The target was the laminin G-like domain of human thrombospondin-2.

Target sequence: GHQDKDTTFDLFSISNINRKTIGAKQFRGPDPGVPAYRFVRFDYIPPVNADDLSKITKIMRQKEGFFLTAQLKQDGKSRGTLLALEGPGLSQRQFEIVSNGPADTLDLTYWIDGTRHVVSLEDVGLADSQWKNVTVQVAGETYSLHVGCDLIDSFALDEPFYEHLQAEKSRMYVAKGSARESHFRGLLQNVHLVFEN

Starting minibinder: MQVIVTPFKLGGRNIELIIIKHKNRATVEPVIADPDNKNADYDTNKVDPTDDSNGKTEKKEDGKKIIIIRGTKDQEKKLLLIAIIIIIIIVLLQ

Modelled complex:
């Protein structure tokens, strides 16, 4: 079906991440029809292509948010970025989602007019080297994590950031952020941005 | 938990206002950290891995005043009011 192209984006596909990507190694995951990837280097992970980034930021503004879904196996007690939108300035960041194994949190950081907001879901249990099917909701006034069908934690967003998102001179990355060694440690499969109809 | 970090400038001083909101705890701890006093400690919670100063690029020190206010999310208006009052006091005392 391709009636749904604007509702689901495969982040590896639109970032051109495949078996030839430098610093990416393929493995088997729980879905045998698709490879799982481990990234051993942060500096070779490519950004989402410009056309899809433009679409994605527009949809995020229109739908006031997004869902990030993935199957992941995060190395024990590791810390890594799942999704980041950076720019337009070289050191400027718009938002990022970090799975912080040492703190056992899932951290959403966003910036509005120089103010940095960090919203942490707690006791998330992600960095334990076990495969999990995760759904991260960043939509409306809700930031939440589901593992499978179970709601793990939720936090209300009191100043949502969606209207400030822009694609111009910006870069979106799956599995890393701007900091050195920010890449996700573990295996990732079926990583999608999903929007509600 | 939510941490809100607002930098701004007042009277030639760099000020960083940090508001920490806990989901399930009622904690009100307004703390004014003076870099000249070296008693500044604004990290009483979990490490923030998304901090761009992950290494300590931000010195806690020269000419920077750090204001930390803690509370719960249902105290948001109170926390903002306290922050505004503290900022006004700082302006009046410079």
């Amino acid at each position: 079906g391709h009636q749904d192209k604007d509702t689901t984006f495969d982040l590896f596909s639109i970032s051109n991440i495949n078996r030839k990507t430098i610093g990416a190694k393929q493995f088997r995951g729980p879905d045998p029809g698709v490879p799982a990837y481990r990234f051993v280097r942060f500096d070779y992970i490519p950004p989402v292509n410009a056309d899809d980034l433009s679409k994605i930021t527009k949809i995020m503004r229109q739908k006031e948010g997004f869902f990030l879904t993935a199957q992941l196996k995060q190395d024990g007690k590791s810390r890594g970025t799942l999704l980041a939108l950076e720019g337009p300035g070289l050191s400027q960041r718009q938002f990022e989602i970090v799975s912080n194994g040492p703190a056992d949190t899932l951290d959403l950081t966003y910036w509005i007019d120089g103010t940095r907001h960090v919203v942490s879901l707690e006791d998330v249990g992600l960095a334990d080297s076990q495969w999990k099917n995760v759904t991260v909701q960043v939509a409306g006034e809700t930031y939440s994590l589901h593992v499978g069908c179970d709601l793990i934690d939720s936090f209300a967003l009191d100043e949502p950031f969606y209207e400030h998102l822009q694609a111009e001179k910006s870069r979106m990355y799956v599995a890393k952020g701007s900091a050195r060694e920010s890449h996700f440690r573990g295996l990732l499969q079926n990583v999608h941005l999903v929007f509600e109809n | 938990m939510q941490v809100i970090v607002t930098p701004f400038k007042l009277g030639g001083r760099n000020i960083e206002l940090i508001i920490i909101k806990h989901k399930n705890r009622a904690t009100v701890e307004p703390v004014i950290a003076d870099p000249d006093n070296k008693n500044a400690d604004y990290d009483t919670n979990k490490v923030d891995p998304t901090d761009d100063s992950n290494g300590k690029t931000e010195k806690k020190e020269d000419g920077k005043k750090i204001i930390i206010i803690r509370g719960t999310k249902d105290q948001e208006k109170k926390l903002l009011l306290i922050a505004i009052i503290i900022i006004i006091i700082i302006v009046l005392l410079q």

All structures and effects described here were predicted computationally, and none was verified by measurement.

Trial 1 made V3→D in the starting design, the first parent. Binder V3, in the first strand, formed a backbone-to-backbone hydrogen bond with target V118. Computationally, the variant bound less favorably than the parent. It had no reliable pose on the target. Aspartate is a poor strand former, so it may have weakened the pairing even though that bond needs no side chain.

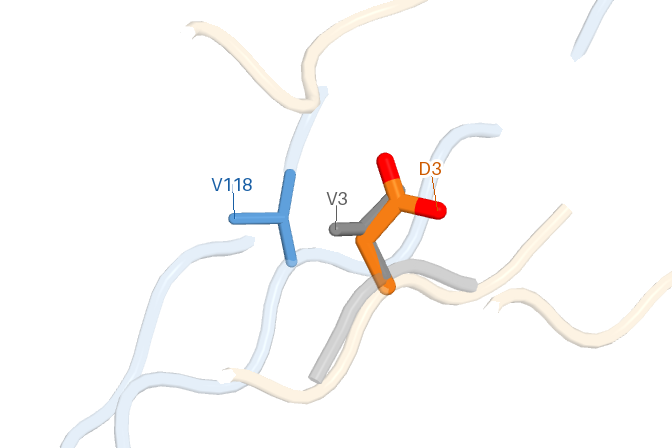
Binder V3→D beside target V118, with the old side chain gray, the new one orange and the target blue. Each close-up shows one of several predicted models, with close polar atoms joined by dashes; the description keeps to bonds found in a majority of the models.

Trial 2 made E76→L in the binder's helix, where E76 lay near the like charge of target D158. With the parent as the baseline, the replacement lowered predicted affinity. The binder could not be placed with confidence. Removing a repulsion might have been expected to help, and the contacts did not explain the loss.

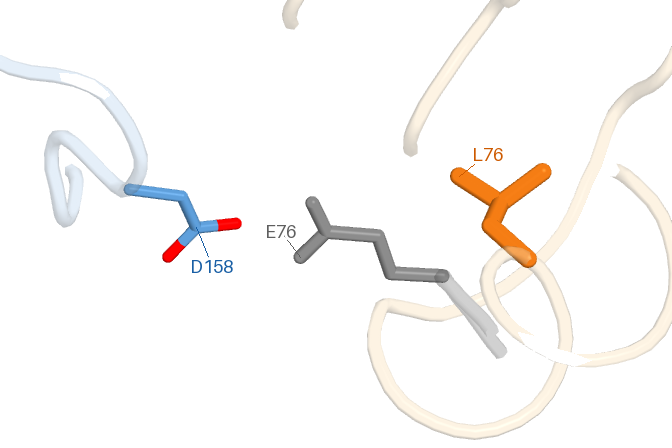
Binder E76→L, shown with target D158.

Trial 3 combined K21→V + T50→I. Binder K21, in the second strand, formed a salt bridge with target D158, while loop residue T50 grazed target R93, D107 and V118. Carrying both, the design was predicted to bind about as well as the parent, which was kept. Its pose was uncertain. The salt bridge seemed dispensable, unless one replacement offset the other.

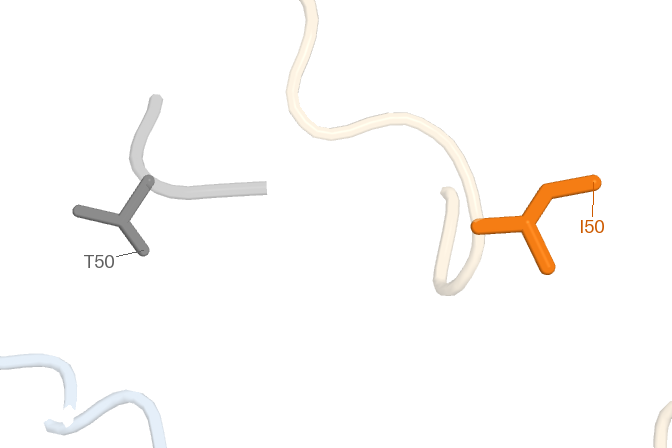
Binder T50→I, with the old binder laid onto the new pose and no target residue near enough to draw.

Trial 4 made Q2→R + E76→K. Binder Q2 rested against target V119 and F155, and binder E76 sat near target D158. With these swapped in, the modelled binder ended up weaker than the parent. No dependable pose emerged. Arginine may have fitted the hydrophobic patch poorly, but position 76 had already resisted one replacement, and either change could have been responsible.

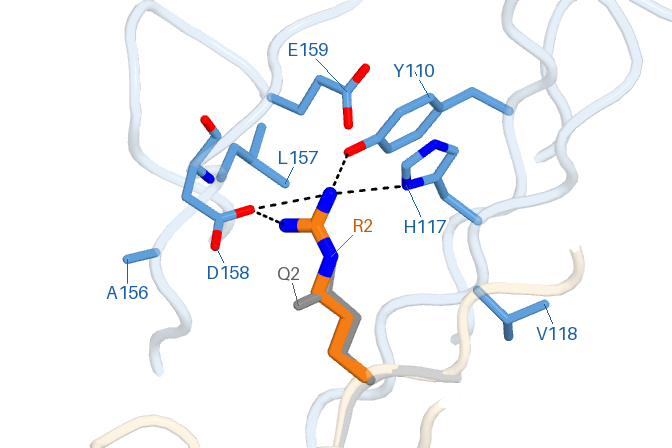
Binder Q2→R among target Y110, H117, V118 and A156 through E159.

Trial 5 paired V5→I + K73→E. Binder V5 lay against target R116 and shared a backbone hydrogen bond with it. Helix residue K73 touched target F155 and A156, bonded to the A156 backbone and formed a salt bridge with D158. Computationally, the variant bound comparably to the parent, and it was not kept. Without a trustworthy pose, the tolerance of this charge reversal went unexplained.

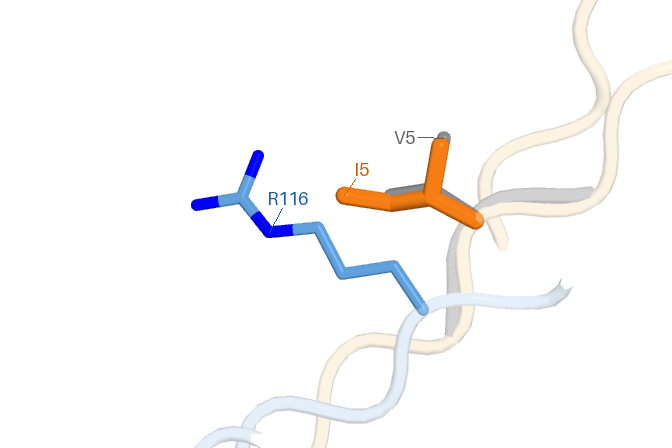
Binder V5→I beside target R116.

Trial 6 made K21→Q alone, at the binder lysine that paired with target D158. Relative to the parent, it raised predicted affinity slightly, and this design became the parent. Q21 only brushed target F155 and D158, and binder M1 lost a backbone hydrogen bond to target E122. No new contact accounted for the gain, but, as in trial 3, the salt bridge appeared unnecessary.

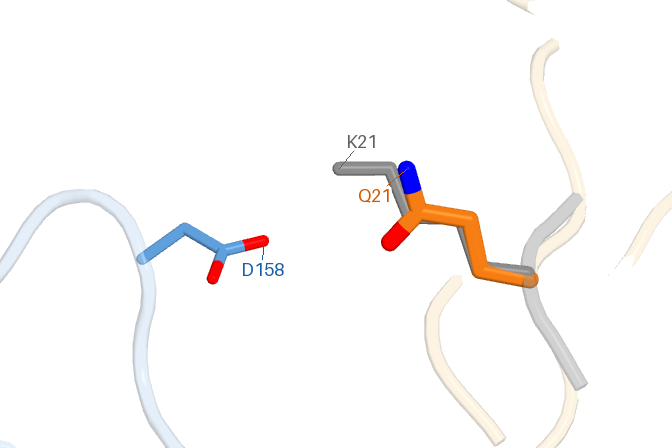
Binder K21→Q, shown with target D158.

Trial 7 made V3→I + T6→I in the first strand. Binder V3 paired with the backbone of target V118, and binder T6 lightly touched target T115. Carrying both, the design was predicted to be a weaker binder than the parent. Its placement was unresolved. Isoleucine generally suits strands, so added bulk was a likelier cause than backbone preference, though neither replacement could be singled out.

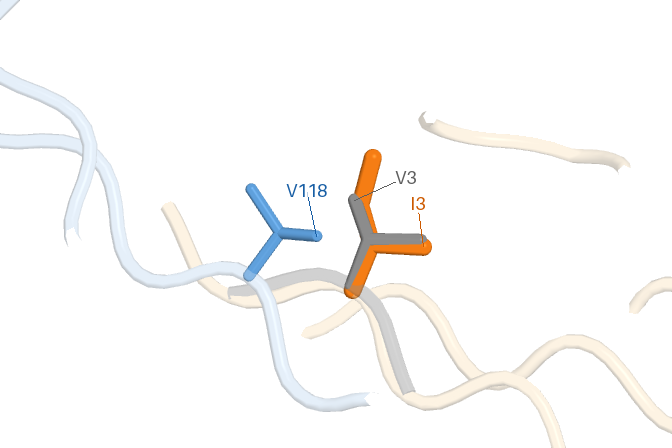
Binder V3→I beside target V118.

Trial 8 made V3→I + I69→L. Binder V3 held its backbone bond to target V118, while I69, in the binder's fifth strand, had no lasting target contact. With the pair swapped in, the modelled design bound much like the parent, which stayed. I3 kept the backbone bond, binder P7 settled against target G114, and binder D48 and P49 gained backbone hydrogen bonds to target R116. Isoleucine therefore seemed compatible with pairing at position 3, although the extra contacts brought no clear benefit.

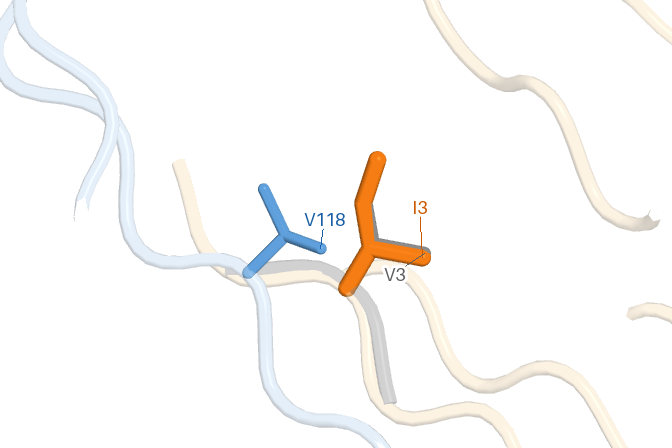
Binder V3→I, shown with target V118.

Trial 9 combined T6→I + I85→K. Binder T6 skimmed target T115, and helix residue I85 had no steady partner on the target. Computationally, the variant bound comparably to the parent and was set aside. I6 touched target T115 just as lightly, which suggested that the threonine hydroxyl contributed little.

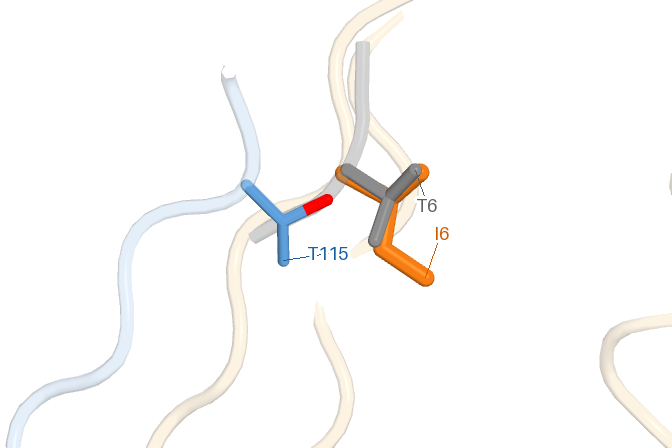
Binder T6→I beside target T115.

Trial 10 made V5→D + K73→S. Binder V5 paired with and leaned on target R116, while binder K73 contacted target F155 and A156 and bridged to D158. Against the parent baseline, the pair lowered predicted affinity. No reliable pose was found. Aspartate might have attracted the target arginine, but its poor fit to a strand plausibly mattered more. Serine could also have unsettled the helix, and the two effects were not separated.

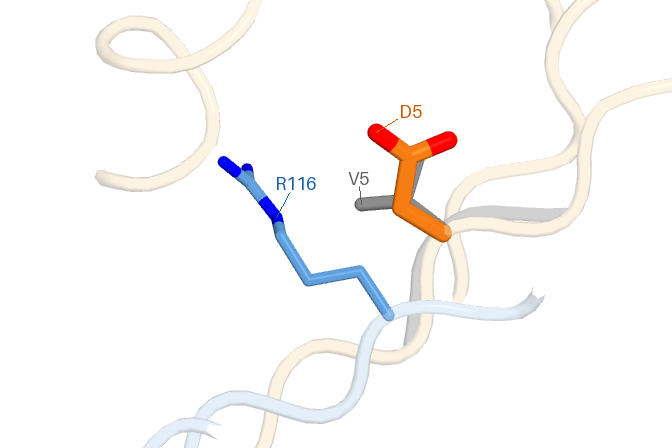
Binder V5→D beside target R116.

Trial 11 made K23→L in a binder loop. K23 formed a salt bridge with target D153, hydrogen-bonded to the S154 backbone and lay against F155. Carrying leucine, the design was predicted to be a far weaker binder than the parent. It no longer docked convincingly. Leucine could mimic the hydrocarbon stem of lysine but not its charged tip, so those polar contacts probably helped anchor this parent.

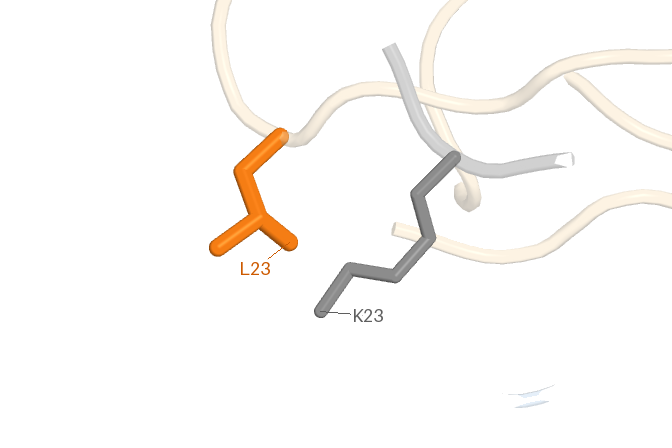
Binder K23→L, with the old binder overlaid on the new pose and no target residue within drawing range.

Trial 12 made D41→E + N54→D, at two binder loop positions without steady target contacts. With both swapped in, the modelled binder ended up slightly stronger, and it became the parent. Neither new residue engaged the target consistently, so the contacts left this small gain unexplained.

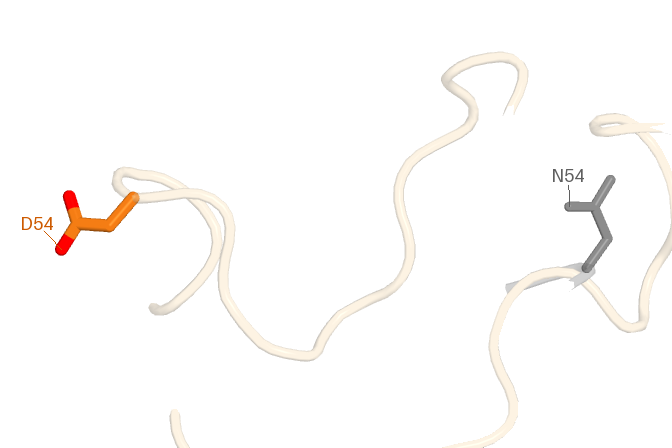
Binder N54→D, with the old binder laid onto the new pose and no target residue close enough to show.

Trial 13 made V5→P, where the binder valine packed against target R116 and bonded to its backbone. Computationally, the variant bound far less favorably than the parent. It had no credible pose. Proline lacks the backbone amide hydrogen and restricts the chain's geometry, so it probably disrupted the strand pairing. This fitted the earlier pairs, in which isoleucine at this position accompanied little change and aspartate a loss.

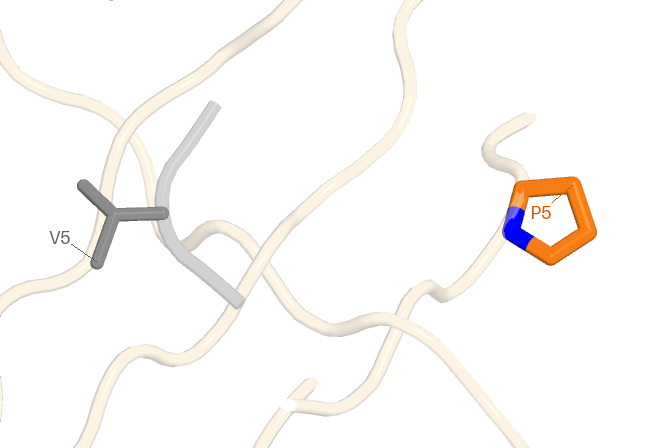
Binder V5→P, with the old binder superimposed on the new pose and no target residue near enough to draw.

Trial 14 combined M1→Y + I4→A. Binder M1 paired with the backbone of target S120, and binder I4 rested on target H117. Relative to the parent, the replacements lowered predicted affinity sharply. The binding position became uncertain. Alanine would offer the histidine less surface and favor a strand less, but the bulky terminal tyrosine could equally have contributed.

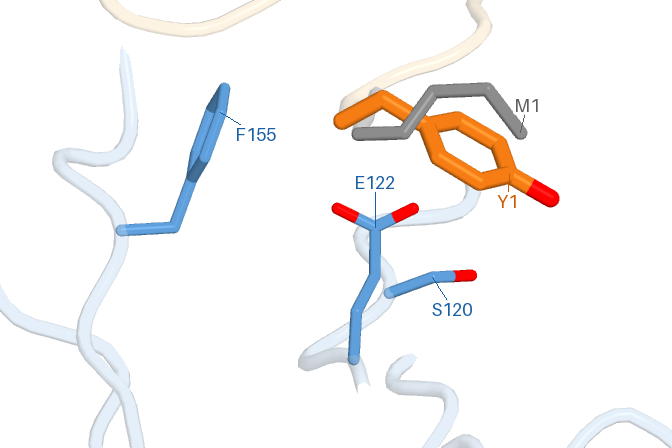
Binder M1→Y with target S120, E122 and F155.

Trial 15 made Q21→Y + N45→W. Binder Q21 grazed target F155 and D158, while loop residue N45 had no persistent target contact. Carrying the two aromatics, the design was predicted to be a weaker binder than the parent. Neither ring found a steady partner on the target. Binder M1 regained its bond to target E122, and binder P49 gained a backbone hydrogen bond to target N100 and packing against A103. However, binder T6 lost a hydrogen bond to target T115, and binder K73 lost its packing against target F155 and A156. The exchange was apparently unfavorable.

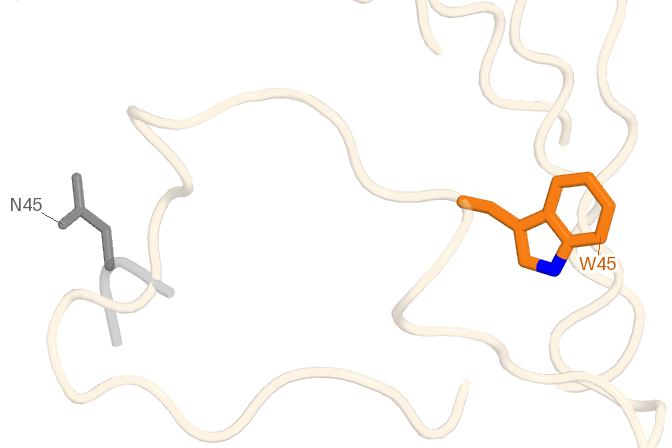
Binder N45→W, with the old binder laid onto the new pose and no target residue within drawing range.

Trial 16 made V3→I + P30→A. Binder V3 paired with target V118, and P30, in the binder's third strand, made no steady target contact. With these swapped in, the modelled binder ended up far stronger, and it became the parent. I3 kept the backbone bond and A30 still had no regular partner, but the pose shifted. Binder M1 and H22 gained hydrogen bonds to target E122, and binder P7 came to rest on target G114. Binder T6 lost its bond to target T115, and binder K23 gave up its links to target D153 and S154.

Removing a proline may have regularized the binder's own sheet and changed how it met the target. V3→I had brought no gain in its two earlier pairings, but P30→A was never tested alone, so the credit belonged to the pair.

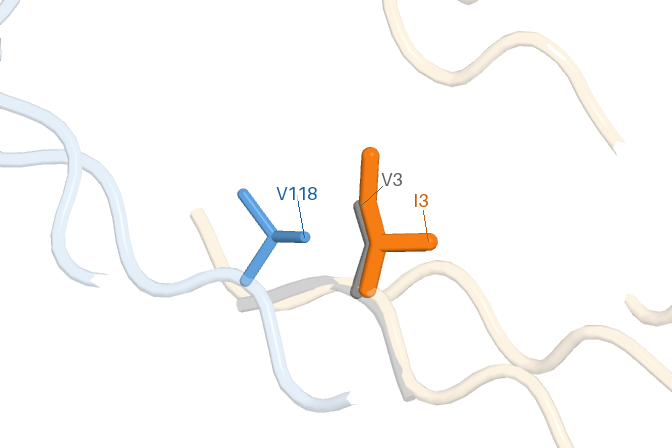
Binder V3→I next to target V118.

Trial 17 made Q2→V. In this parent, binder Q2 lay against target V119 and F155 and also hydrogen-bonded to target D158. Computationally, the variant probably bound less favorably than the parent, which was retained. V2 preserved the packing, and binder I3 gained packing against target V118, but the hydrogen bond was gone. Glutamine may have suited this site because its stem could cover the hydrophobic patch while its amide reached the aspartate.

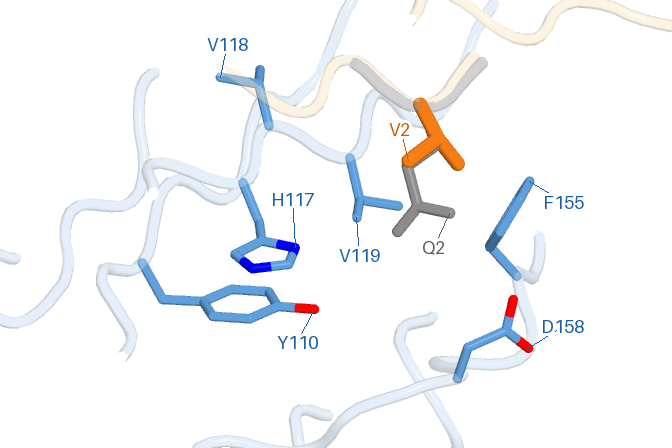
Binder Q2→V among target Y110, H117, V118, V119, F155 and D158.

Trial 18 combined M1→Y + E41→W. Binder M1 made backbone hydrogen bonds with target S120 and E122, and loop residue E41 brushed target R93 and R116. With the parent as the baseline, the pair greatly lowered predicted affinity. Y1 kept both bonds and added packing against the same residues, while W41 had no steady target contact. Binder K23 re-engaged target D153 and F155, and binder K46 met target E122. Meanwhile, binder P7 left target G114, and binder H22 and Y42 lost their hydrogen bonds to target E122 and R116, respectively.

The bulky residues may have displaced the binder from the arrangement reached in trial 16. Both designs carrying Y1 fared much worse, which cast suspicion on tyrosine, although each had a second replacement.

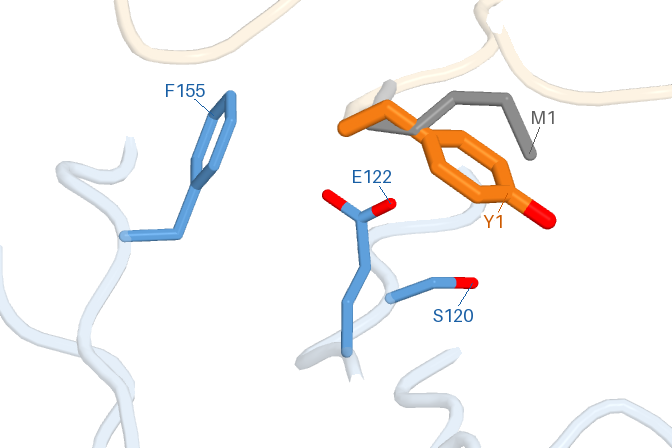
Binder M1→Y, shown with target S120, E122 and F155.

The best design overall came from trial 16 and carried V3→I + K21→Q + P30→A + D41→E + N54→D. It was predicted to bind far better than the starting design, with a confidently modelled interface.

Final minibinder: MQIIVTPFKLGGRNIELIIIQHKNRATVEAVIADPDNKNAEYDTNKVDPTDDSDGKTEKKEDGKKIIIIRGTKDQEKKLLLIAIIIIIIIVLLQ

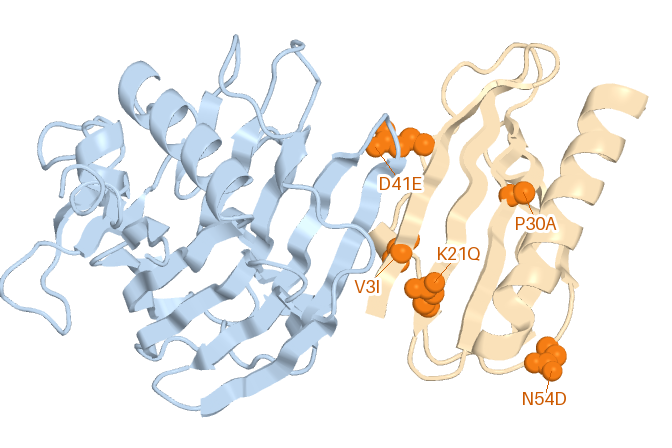
The whole final complex, with the target pale blue, the binder pale orange and the side chains that differ from the start as orange spheres.

The predictions favored a binder whose first strand paired with a target strand, through backbone hydrogen bonds from binder M1, I3 and V5 to target S120, V118 and R116. Positions 3 and 5 were best served by strand-forming valine or isoleucine. Between the bonded positions, binder I4 supplied hydrophobic packing against target H117, and position 2 probably preferred glutamine, which could both cover target V119 and F155 and bond to D158. Around this strand, binder P7 rested on target G114, binder M1 and H22 bonded to target E122, and binder Y42 made a backbone hydrogen bond to target R116.

The predictions disfavored aspartate or proline at the paired positions and, less certainly, tyrosine at position 1, alanine at position 4 and tryptophan in the loops. They favored keeping binder E76, and also K23, at least in the earlier pose, whereas position 21 did not need a charge. The largest predicted gain came when isoleucine at position 3 accompanied removal of a proline from the binder's third strand, suggesting that the sheet behind the interface mattered along with the residues touching the target.